Side-chain replacements in a nanobody against a bacterial EndoU nuclease

The target is a bacterial EndoU nuclease family protein from Anoxybacillus amylolyticus.

Target sequence: MFPKHMGEGEIKNLIMESVEKGKIRTKHPDGTMEYVYNPNKYGISEMITVVSKDGIIRTSYPIKGSSAVTKK

Starting nanobody, numbered sequentially rather than by an antibody scheme: EVQLVESGGGVVQPGGSLRLSCVASRISVSKQIMAWYRQTPGNQRDWLATIFIGGVTNYADSVKGRFTVSRDNAKNTVYLQMNSLRPEDTALYYCRDNLDDYWGQGTLVTVSS

The predicted pose of the binder on its target:
């Protein structure tokens, strides 16, 4: 989950950036692709964006540097 | 406002070829995931082909080997080259910007003997 201080526009822009500048780490048999991206901003060091075969972003989430998302 | 305008549709015999064009405004096709869909009456739009940022392409099984998606960044245009056309390819063809969810108006392709 993205940090709460990020606006919807900032999140959308970051997700688009992750597909533009990231690298495909995994290609699944059904054509689903996982992009890995290191934005090094917003408290996020690494994030995943999952894109289906047809090019639709299905989900995106931080995997490193998002400790605020896991705490109350 | 973003606009996507398709053209190049028409009537063609089976086995024939057509090239569809999708001219974009207010976005750069090189910075978007651009896709082609088609629709027959009473059915949902079917995905056909996608060109990703950087030029990677994917195709639906029904058109793989017959259709090719490409783009010309200088003309801000996406193409769908359709070869070996069949009567079942008759449909309204749409261009889409999948990242920002914009659709074109469609261009009609009719394949008949």
């Amino acid at each position: 989950m993205f940090p709460k201080h990020m606006g919807e526009g900032e999140i959308k822009n970051l997700i688009m950036e992750s597909v533009e500048k990231g690298k495909i780490r995994t290609k699944h048999p059904d054509g689903t692709m996982e992009y890995v991206y290191n934005p090094n901003k917003y408290g996020i060091s690494e994030m995943i964006t999952v894109v289906s075969k047809d090019g639709i972003i299905r989900t995106s989430y931080p995997i490193k540097g998002s400790s605020a998302v896991t705490k109350k | 406002e973003v606009q996507l305008v398709e053209s190049g549709g028409g009537v063609v015999q089976p086995g024939g070829s057509l090239r569809l064009s999708c001219v974009a405004s207010r976005i750069s096709v090189s910075k978007q995931i651009m896709a082609w869909y088609r629709q027959t009456p009473g059915n949902q739009r079917d995905w056909l082909a996608t060109i990703f940022i950087g030029g990677v392409t994917n195709y639906a099984d029904s058109v793989k080997g017959r259709f090719t998606v490409s783009r010309d960044n200088a003309k801000n245009t996406v193409y769908l080259q359709m070869n070996s056309l069949r009567p079942e390819d008759t449909a309204l063809y749409y261009c889409r910007d999948n990242l920002d969810d914009y659709w074109g108006q469609g261009t009609l392709v009719t394949v008949s003997s």

All structures here are computer models, and every effect on binding is predicted from them rather than measured.

Step 1. In the starting binder, our first incumbent, I33 in CDR1 rests against target V19 and G55, while T50 in CDR2 touches target D54 and hydrogen-bonds to its backbone. Could you tell me whether I33→V with T50→Y improves affinity? Prediction: No, modelled affinity drops sharply, and the incumbent stays. The variant has no reliable placement on the target. Tyrosine may be too bulky for the space beside target D54, and valine may reach less far, but the two effects cannot be separated.

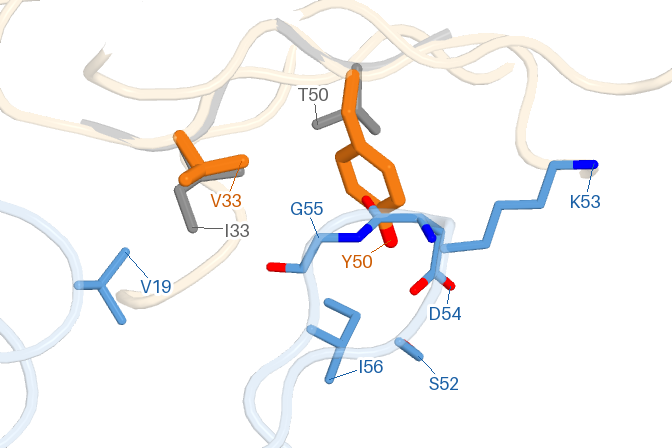
Binder T50→Y and I33→V, laid onto the earlier design's pose near target V19, D54 and G55, with old side chains gray, new ones orange and target residues blue. The close-ups each come from a single predicted structure, whose polar contacts are dashed; the description keeps to bonds found in a majority of the models.

Step 2. Suppose someone swaps in I33→L and R96→K. Binder I33 contacts target V19 and G55, and R96 in CDR3 only grazes target I56. Would that be an upgrade for binding? Prediction: No, a computed downgrade, so neither replacement is kept. The model cannot settle on a bound arrangement. Both replacements preserve chemical class, which suggests that exact side-chain shape matters at one or both positions.

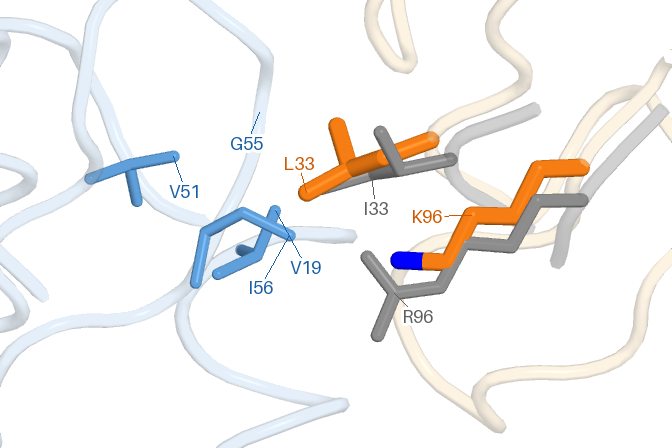
Binder I33→L and R96→K, with target V19, V51, G55 and I56.

Step 3. I33→S changes the binder residue lying against target V19 and G55. N98→L changes a CDR3 residue that hydrogen-bonds to the backbone of target D54 and leans on target I56. Is this variant a gain, a loss or neutral for binding? Prediction: A large expected loss, and the incumbent stands. No dependable complex emerges. Serine offers little to a nonpolar patch, and leucine's side chain cannot hydrogen-bond, so either mismatch could be responsible.

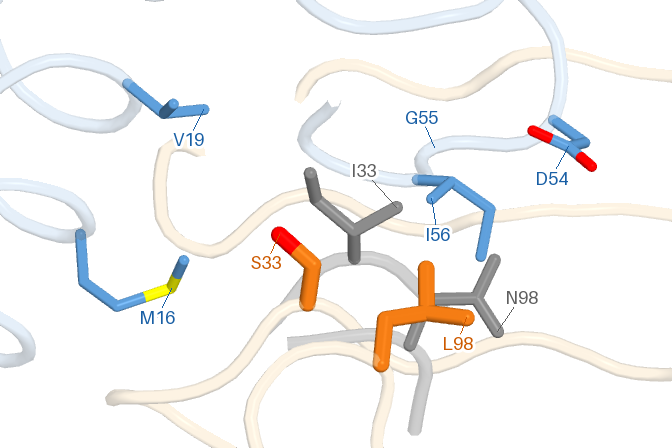
Binder N98→L and I33→S, with target M16, V19, D54, G55 and I56.

Step 4. Binder Y59 in CDR2 has no consistent contact with the target, and binder R96 just brushes target I56. Is binding lower or higher after Y59→I and R96→N? Prediction: Lower in the model, and the pair is dropped. The variant's position on the target is uncertain. Such sparse original contacts do not explain the loss.

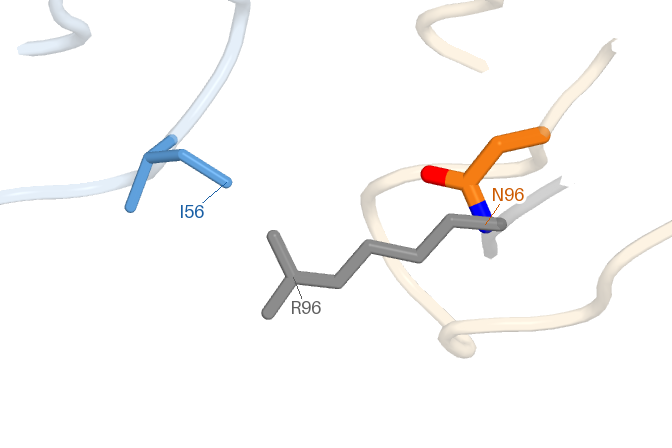
Binder R96→N beside target I56.

Step 5. In CDR2, binder F52 lies against target M33, V51 and G55, while binder N58 touches target K53 and hydrogen-bonds to its backbone. Can you say whether F52→L with N58→W improves affinity? Prediction: No, computed affinity falls a long way, and the incumbent remains. There is no trustworthy pose to inspect. Leucine may cover the nonpolar patch less well than a flat ring, and tryptophan puts bulk where a small amide meets the backbone. Either or both could do the damage.

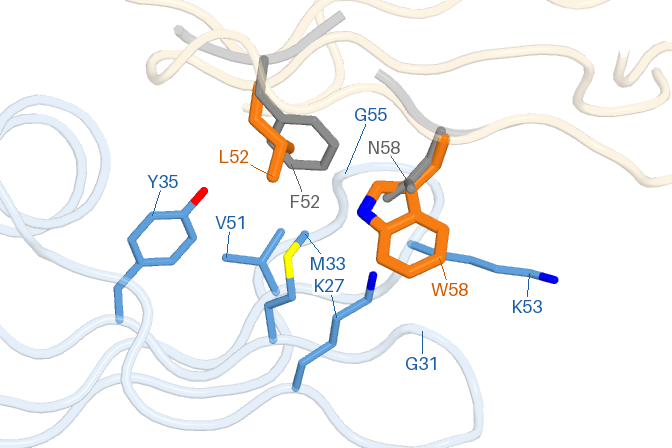
Binder F52→L and N58→W, with target residues including M33, V51, K53 and G55.

Step 6. Suppose Y59→P is made alone, at a binder position with no lasting target contact. Would that be an upgrade? Prediction: No, binding is expected to worsen, so tyrosine stays. The model finds no convincing way to seat the variant. Proline restricts the backbone and removes its amide hydrogen, but isoleucine here also belongs to a losing variant, so the tyrosine itself may help support CDR2.

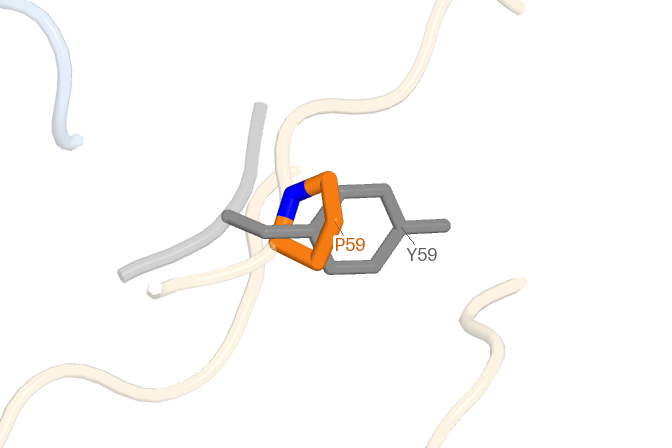
Binder Y59→P, with no target residue near enough to be drawn.

Step 7. Binder T50 hydrogen-bonds to the backbone of target D54, and L99 in CDR3 sits against target M16 and I57. Would you label T50→K with L99→V a gain, a loss or neutral? Prediction: A large loss in modelled binding, and both are discarded. No bound geometry can be trusted. As in step 1, a bigger residue at binder position 50 may crowd the target loop, though the shorter valine could also give up nonpolar contact.

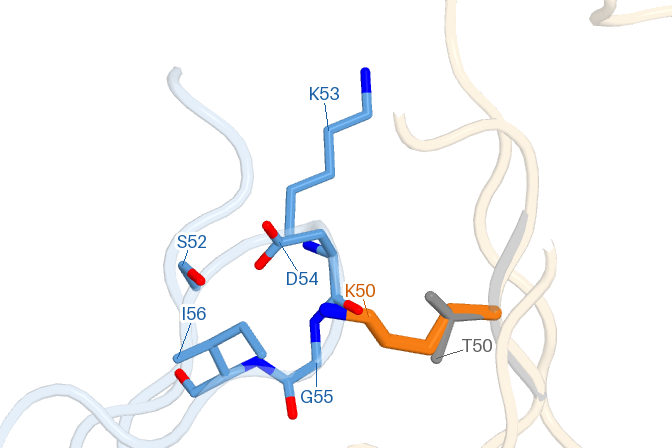
Binder T50→K, laid onto the earlier design's pose beside target S52 through I56.

Step 8. Binder N98 meets target I56 and the backbone of target D54, while its neighbour L99 covers target M16 and I57. Is binding lower or higher after N98→G and L99→R? Prediction: Lower, by computation, leaving the incumbent in place. The complex is too uncertain to yield contacts. Plausible costs are the missing amide, a more flexible CDR3 and a charge facing nonpolar side chains.

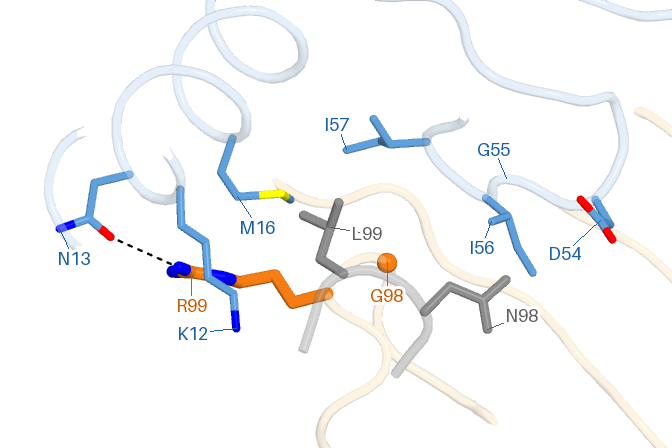
Binder L99→R and N98→G, with target residues including K12, M16, D54 and I57.

Step 9. Binder V56 in CDR2 makes no regular contact with the target. Could you tell me whether V56→I improves affinity? Prediction: Yes, predicted affinity improves, and this variant becomes the incumbent. The new isoleucine lightly touches target I24, while binder F52 loses its contact with target V51. An extra carbon may extend the nonpolar edge of the interface, although so faint a contact is only a partial explanation.

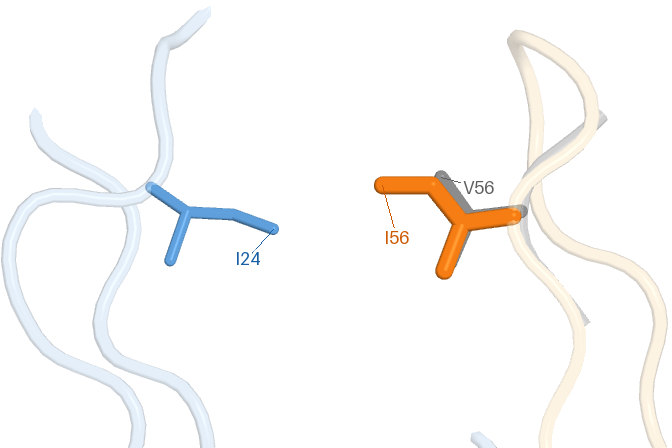
Binder V56→I beside target I24.

Step 10. Suppose the new incumbent receives R96→M, replacing the arginine that skims target I56. Would that be an upgrade for binding? Prediction: No, a modelled downgrade, and arginine is retained. Methionine makes no persistent target contact. Binder N98 leaves target I56 to touch target G55 and hydrogen-bond to its backbone, and binder F52 regains target V51. With lysine and asparagine also appearing in losing variants, R96 may matter indirectly, perhaps by shaping CDR3.

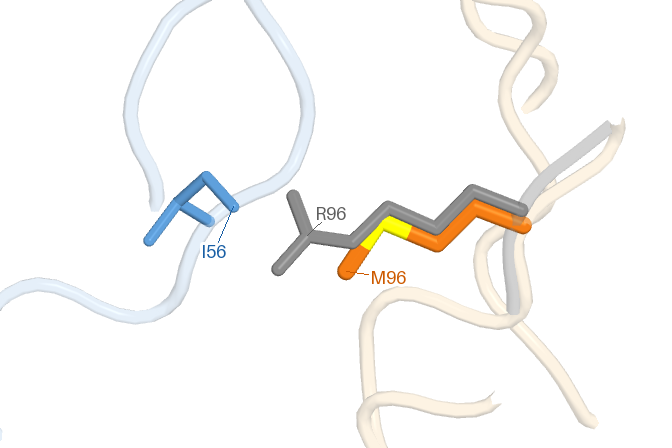
Binder R96→M beside target I56.

Step 11. In CDR2, binder I53 rests on V19 and E20 of a target helix, and binder G54 has no stable partner. Is I53→P with G54→R a gain, a loss or neutral? Prediction: A large gain in computed binding, and both replacements join the incumbent. P53 keeps the same helix contacts, while R54 lies against target E20 and hydrogen-bonds to the backbone of target E20 and G22. Binder I33 picks up target M16, binder F52 recovers target V51, and binder N98 bonds to the backbone of target G55, though binder L99 loses target V19 and I57. Arginine's long reach and hydrogen-bond donors probably add an anchor, and proline may steady the loop, but this step cannot divide the credit.

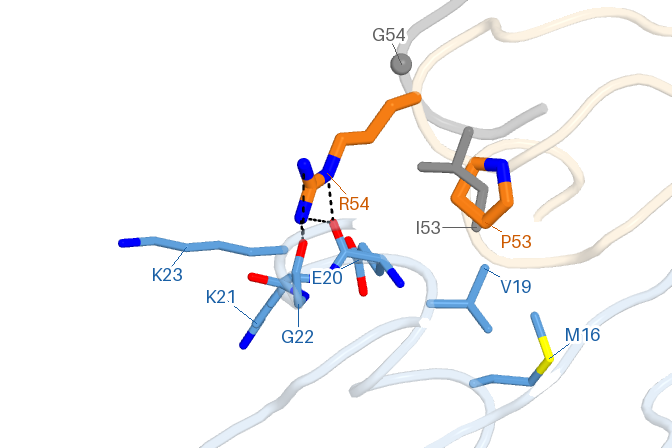
Binder I53→P and G54→R, with target residues including M16, V19, E20 and G22.

Step 12. Binder P53 now sits against target V19 and E20. Is binding lower or higher after P53→L? Prediction: Lower in the model, so proline stays. Leucine contacts only target E20, and binder I33 also loses target V19. The compact proline ring seems to seat the binder against this helix better than the larger, more mobile leucine does.

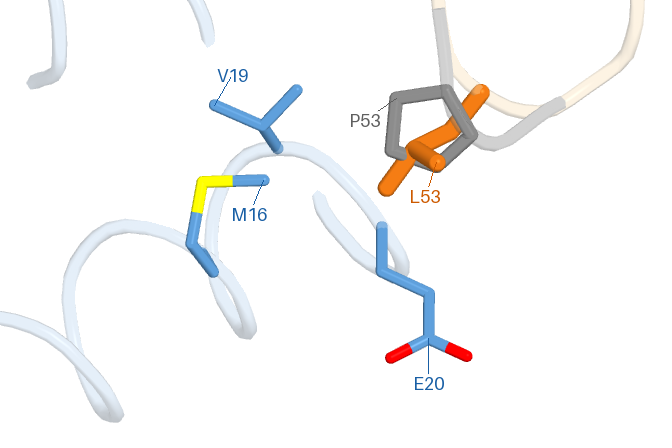
Binder P53→L, with target M16, V19 and E20.

Step 13. Binder R54 hydrogen-bonds to the target backbone at E20 and G22, and binder N58 does so at K53. Can you say whether R54→N with N58→Q improves affinity? Prediction: No, expected affinity drops, and the incumbent holds. N54 loses arginine's bonds and merely brushes target I24 and Y35. Q58 still touches target K53 but bonds to the backbone of target G31 instead. Side-chain length probably decides which backbone groups are within reach, though neither replacement is tested alone.

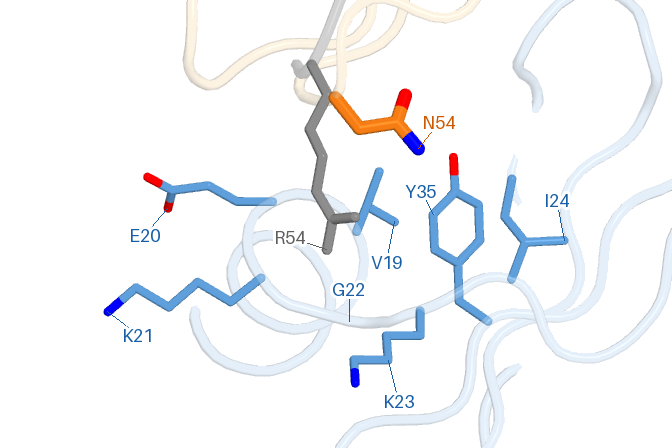
Binder R54→N, with target residues including E20, G22, I24 and Y35.

Step 14. Suppose someone makes K31→R in CDR1, where the binder's lysine lies against target E20. Would that be an upgrade? Prediction: No, more of a wash for modelled binding, and the incumbent keeps lysine. Arginine forms a salt bridge with target E20. The cost of taking both charges away from water may offset their attraction, so a new salt bridge need not bring a benefit.

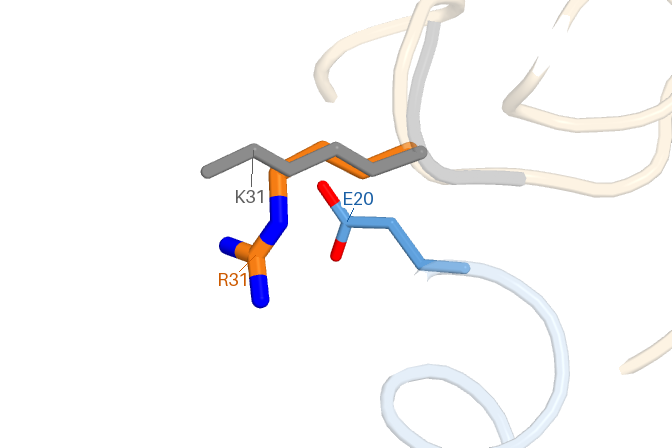
Binder K31→R beside target E20.

Step 15. Binder F52 covers target M33, V51 and G55, and D100 in CDR3 forms a salt bridge with target K12. How would you label F52→Y with D100→E: gain, loss or neutral? Prediction: A large predicted loss, and neither is carried forward. Y52 keeps the ring's contacts and adds hydrogen bonds to the backbone of target S52 and G55, while E100 keeps the salt bridge. However, binder I33 loses target M16, binder L99 loses target K12, and a backbone hydrogen bond that binder Y59 has by now formed with target K53 disappears. Accommodating the hydroxyl or the longer acid may shift the binder enough to outweigh the new bonds.

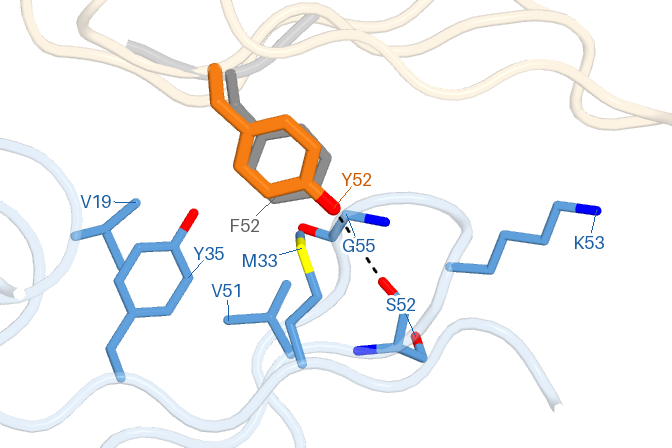
Binder F52→Y, with target residues including M33, V51, S52 and G55.

Step 16. Binder T50 touches target D54 and hydrogen-bonds to its backbone, and binder D100 pairs with target K12. Is binding lower or higher after T50→A and D100→G? Prediction: Higher, as computed, and the variant becomes the incumbent. A50 only grazes target K53 and D54, and G100 hardly reaches target K12. Meanwhile, binder framework residue W47 gains a hydrogen bond to the backbone of target D54, binder P53 reaches target M16, and binder L99 reaches target I15. Smaller residues may let their neighbours settle closer, although either replacement could account for the improvement.

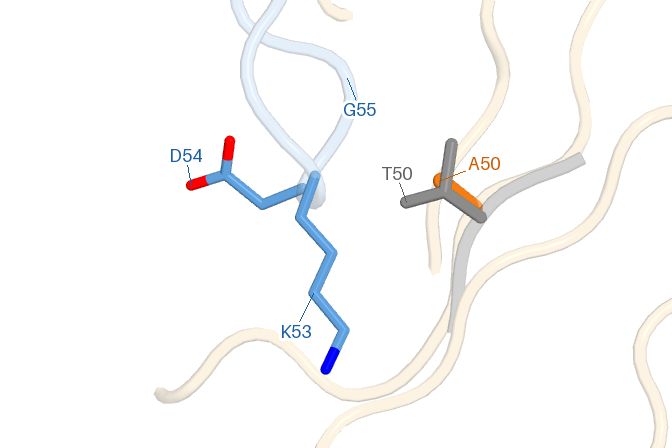
Binder T50→A, with target K53, D54 and G55.

Step 17. Binder I33 now contacts target M16, V19 and G55, while binder A50 lightly meets target K53 and D54. Could you tell me whether I33→W with A50→Y improves affinity? Prediction: No, modelled affinity drops steeply, and the incumbent is unchanged. The variant cannot be placed with confidence. Two large rings probably overfill the space against the target loop, consistent with steps 1 and 7, but their separate effects are unknown.

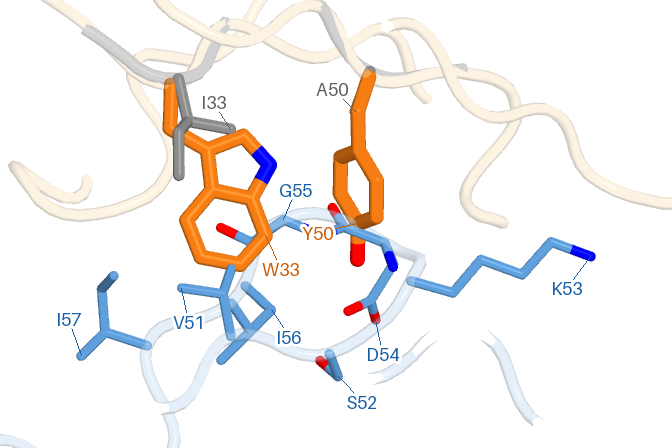
Binder I33→W and A50→Y, laid onto the earlier design's pose beside target V51 through I57.

The best design overall is the incumbent from step 16, carrying T50→A, I53→P, G54→R, V56→I and D100→G. It is predicted to bind far better than the starting nanobody, and its interface is modelled with confidence.

Final sequence: EVQLVESGGGVVQPGGSLRLSCVASRISVSKQIMAWYRQTPGNQRDWLAAIFPRGITNYADSVKGRFTVSRDNAKNTVYLQMNSLRPEDTALYYCRDNLGDYWGQGTLVTVSS

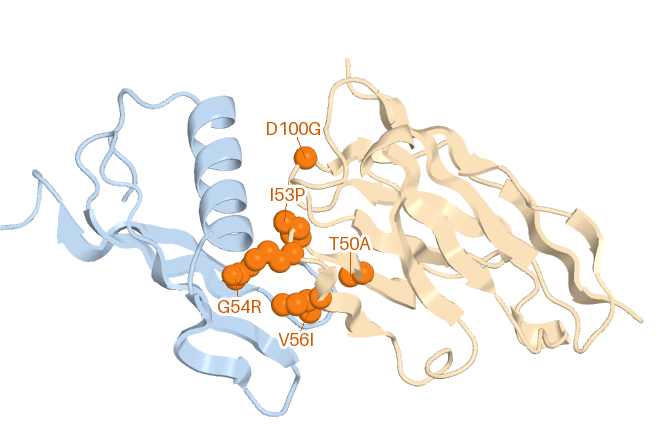
The whole final complex, with the target pale blue, the binder pale orange and the side chains that differ from the start as orange spheres.

Against this target, the predictions favor closely fitted nonpolar side chains on the helix and neighbouring strands. Binder I33 meets target M16, V19 and G55, and binder P53 meets target M16, V19 and E20. Binder L99 covers target K12, I15, M16 and I57. The plain aromatic ring of binder F52 lies on target M33, V51 and G55, with binder I56 also resting on target M33.

The favored polar contacts mostly involve the target's backbone. A long arginine at binder position 54 reaches target E20 and G22, while binder W47, N58 and N98 hydrogen-bond along the target loop from K53 to G55. Target K53 is also held by a backbone hydrogen bond with binder Y59 and a salt bridge with framework residue D61.

The predictions also favor small residues at binder positions 50 and 100, tested only as a pair, and keeping R96 and Y59 despite their sparse initial contacts. They disfavor leucine in place of P53. Variants that enlarge binder position 50 or replace I33, F52, R54, N58, N98 or L99 all fare worse, though always with two replacements at once. Overall, predicted binding seems to depend more on the fit of the whole interface than on any one added hydrogen bond or salt bridge.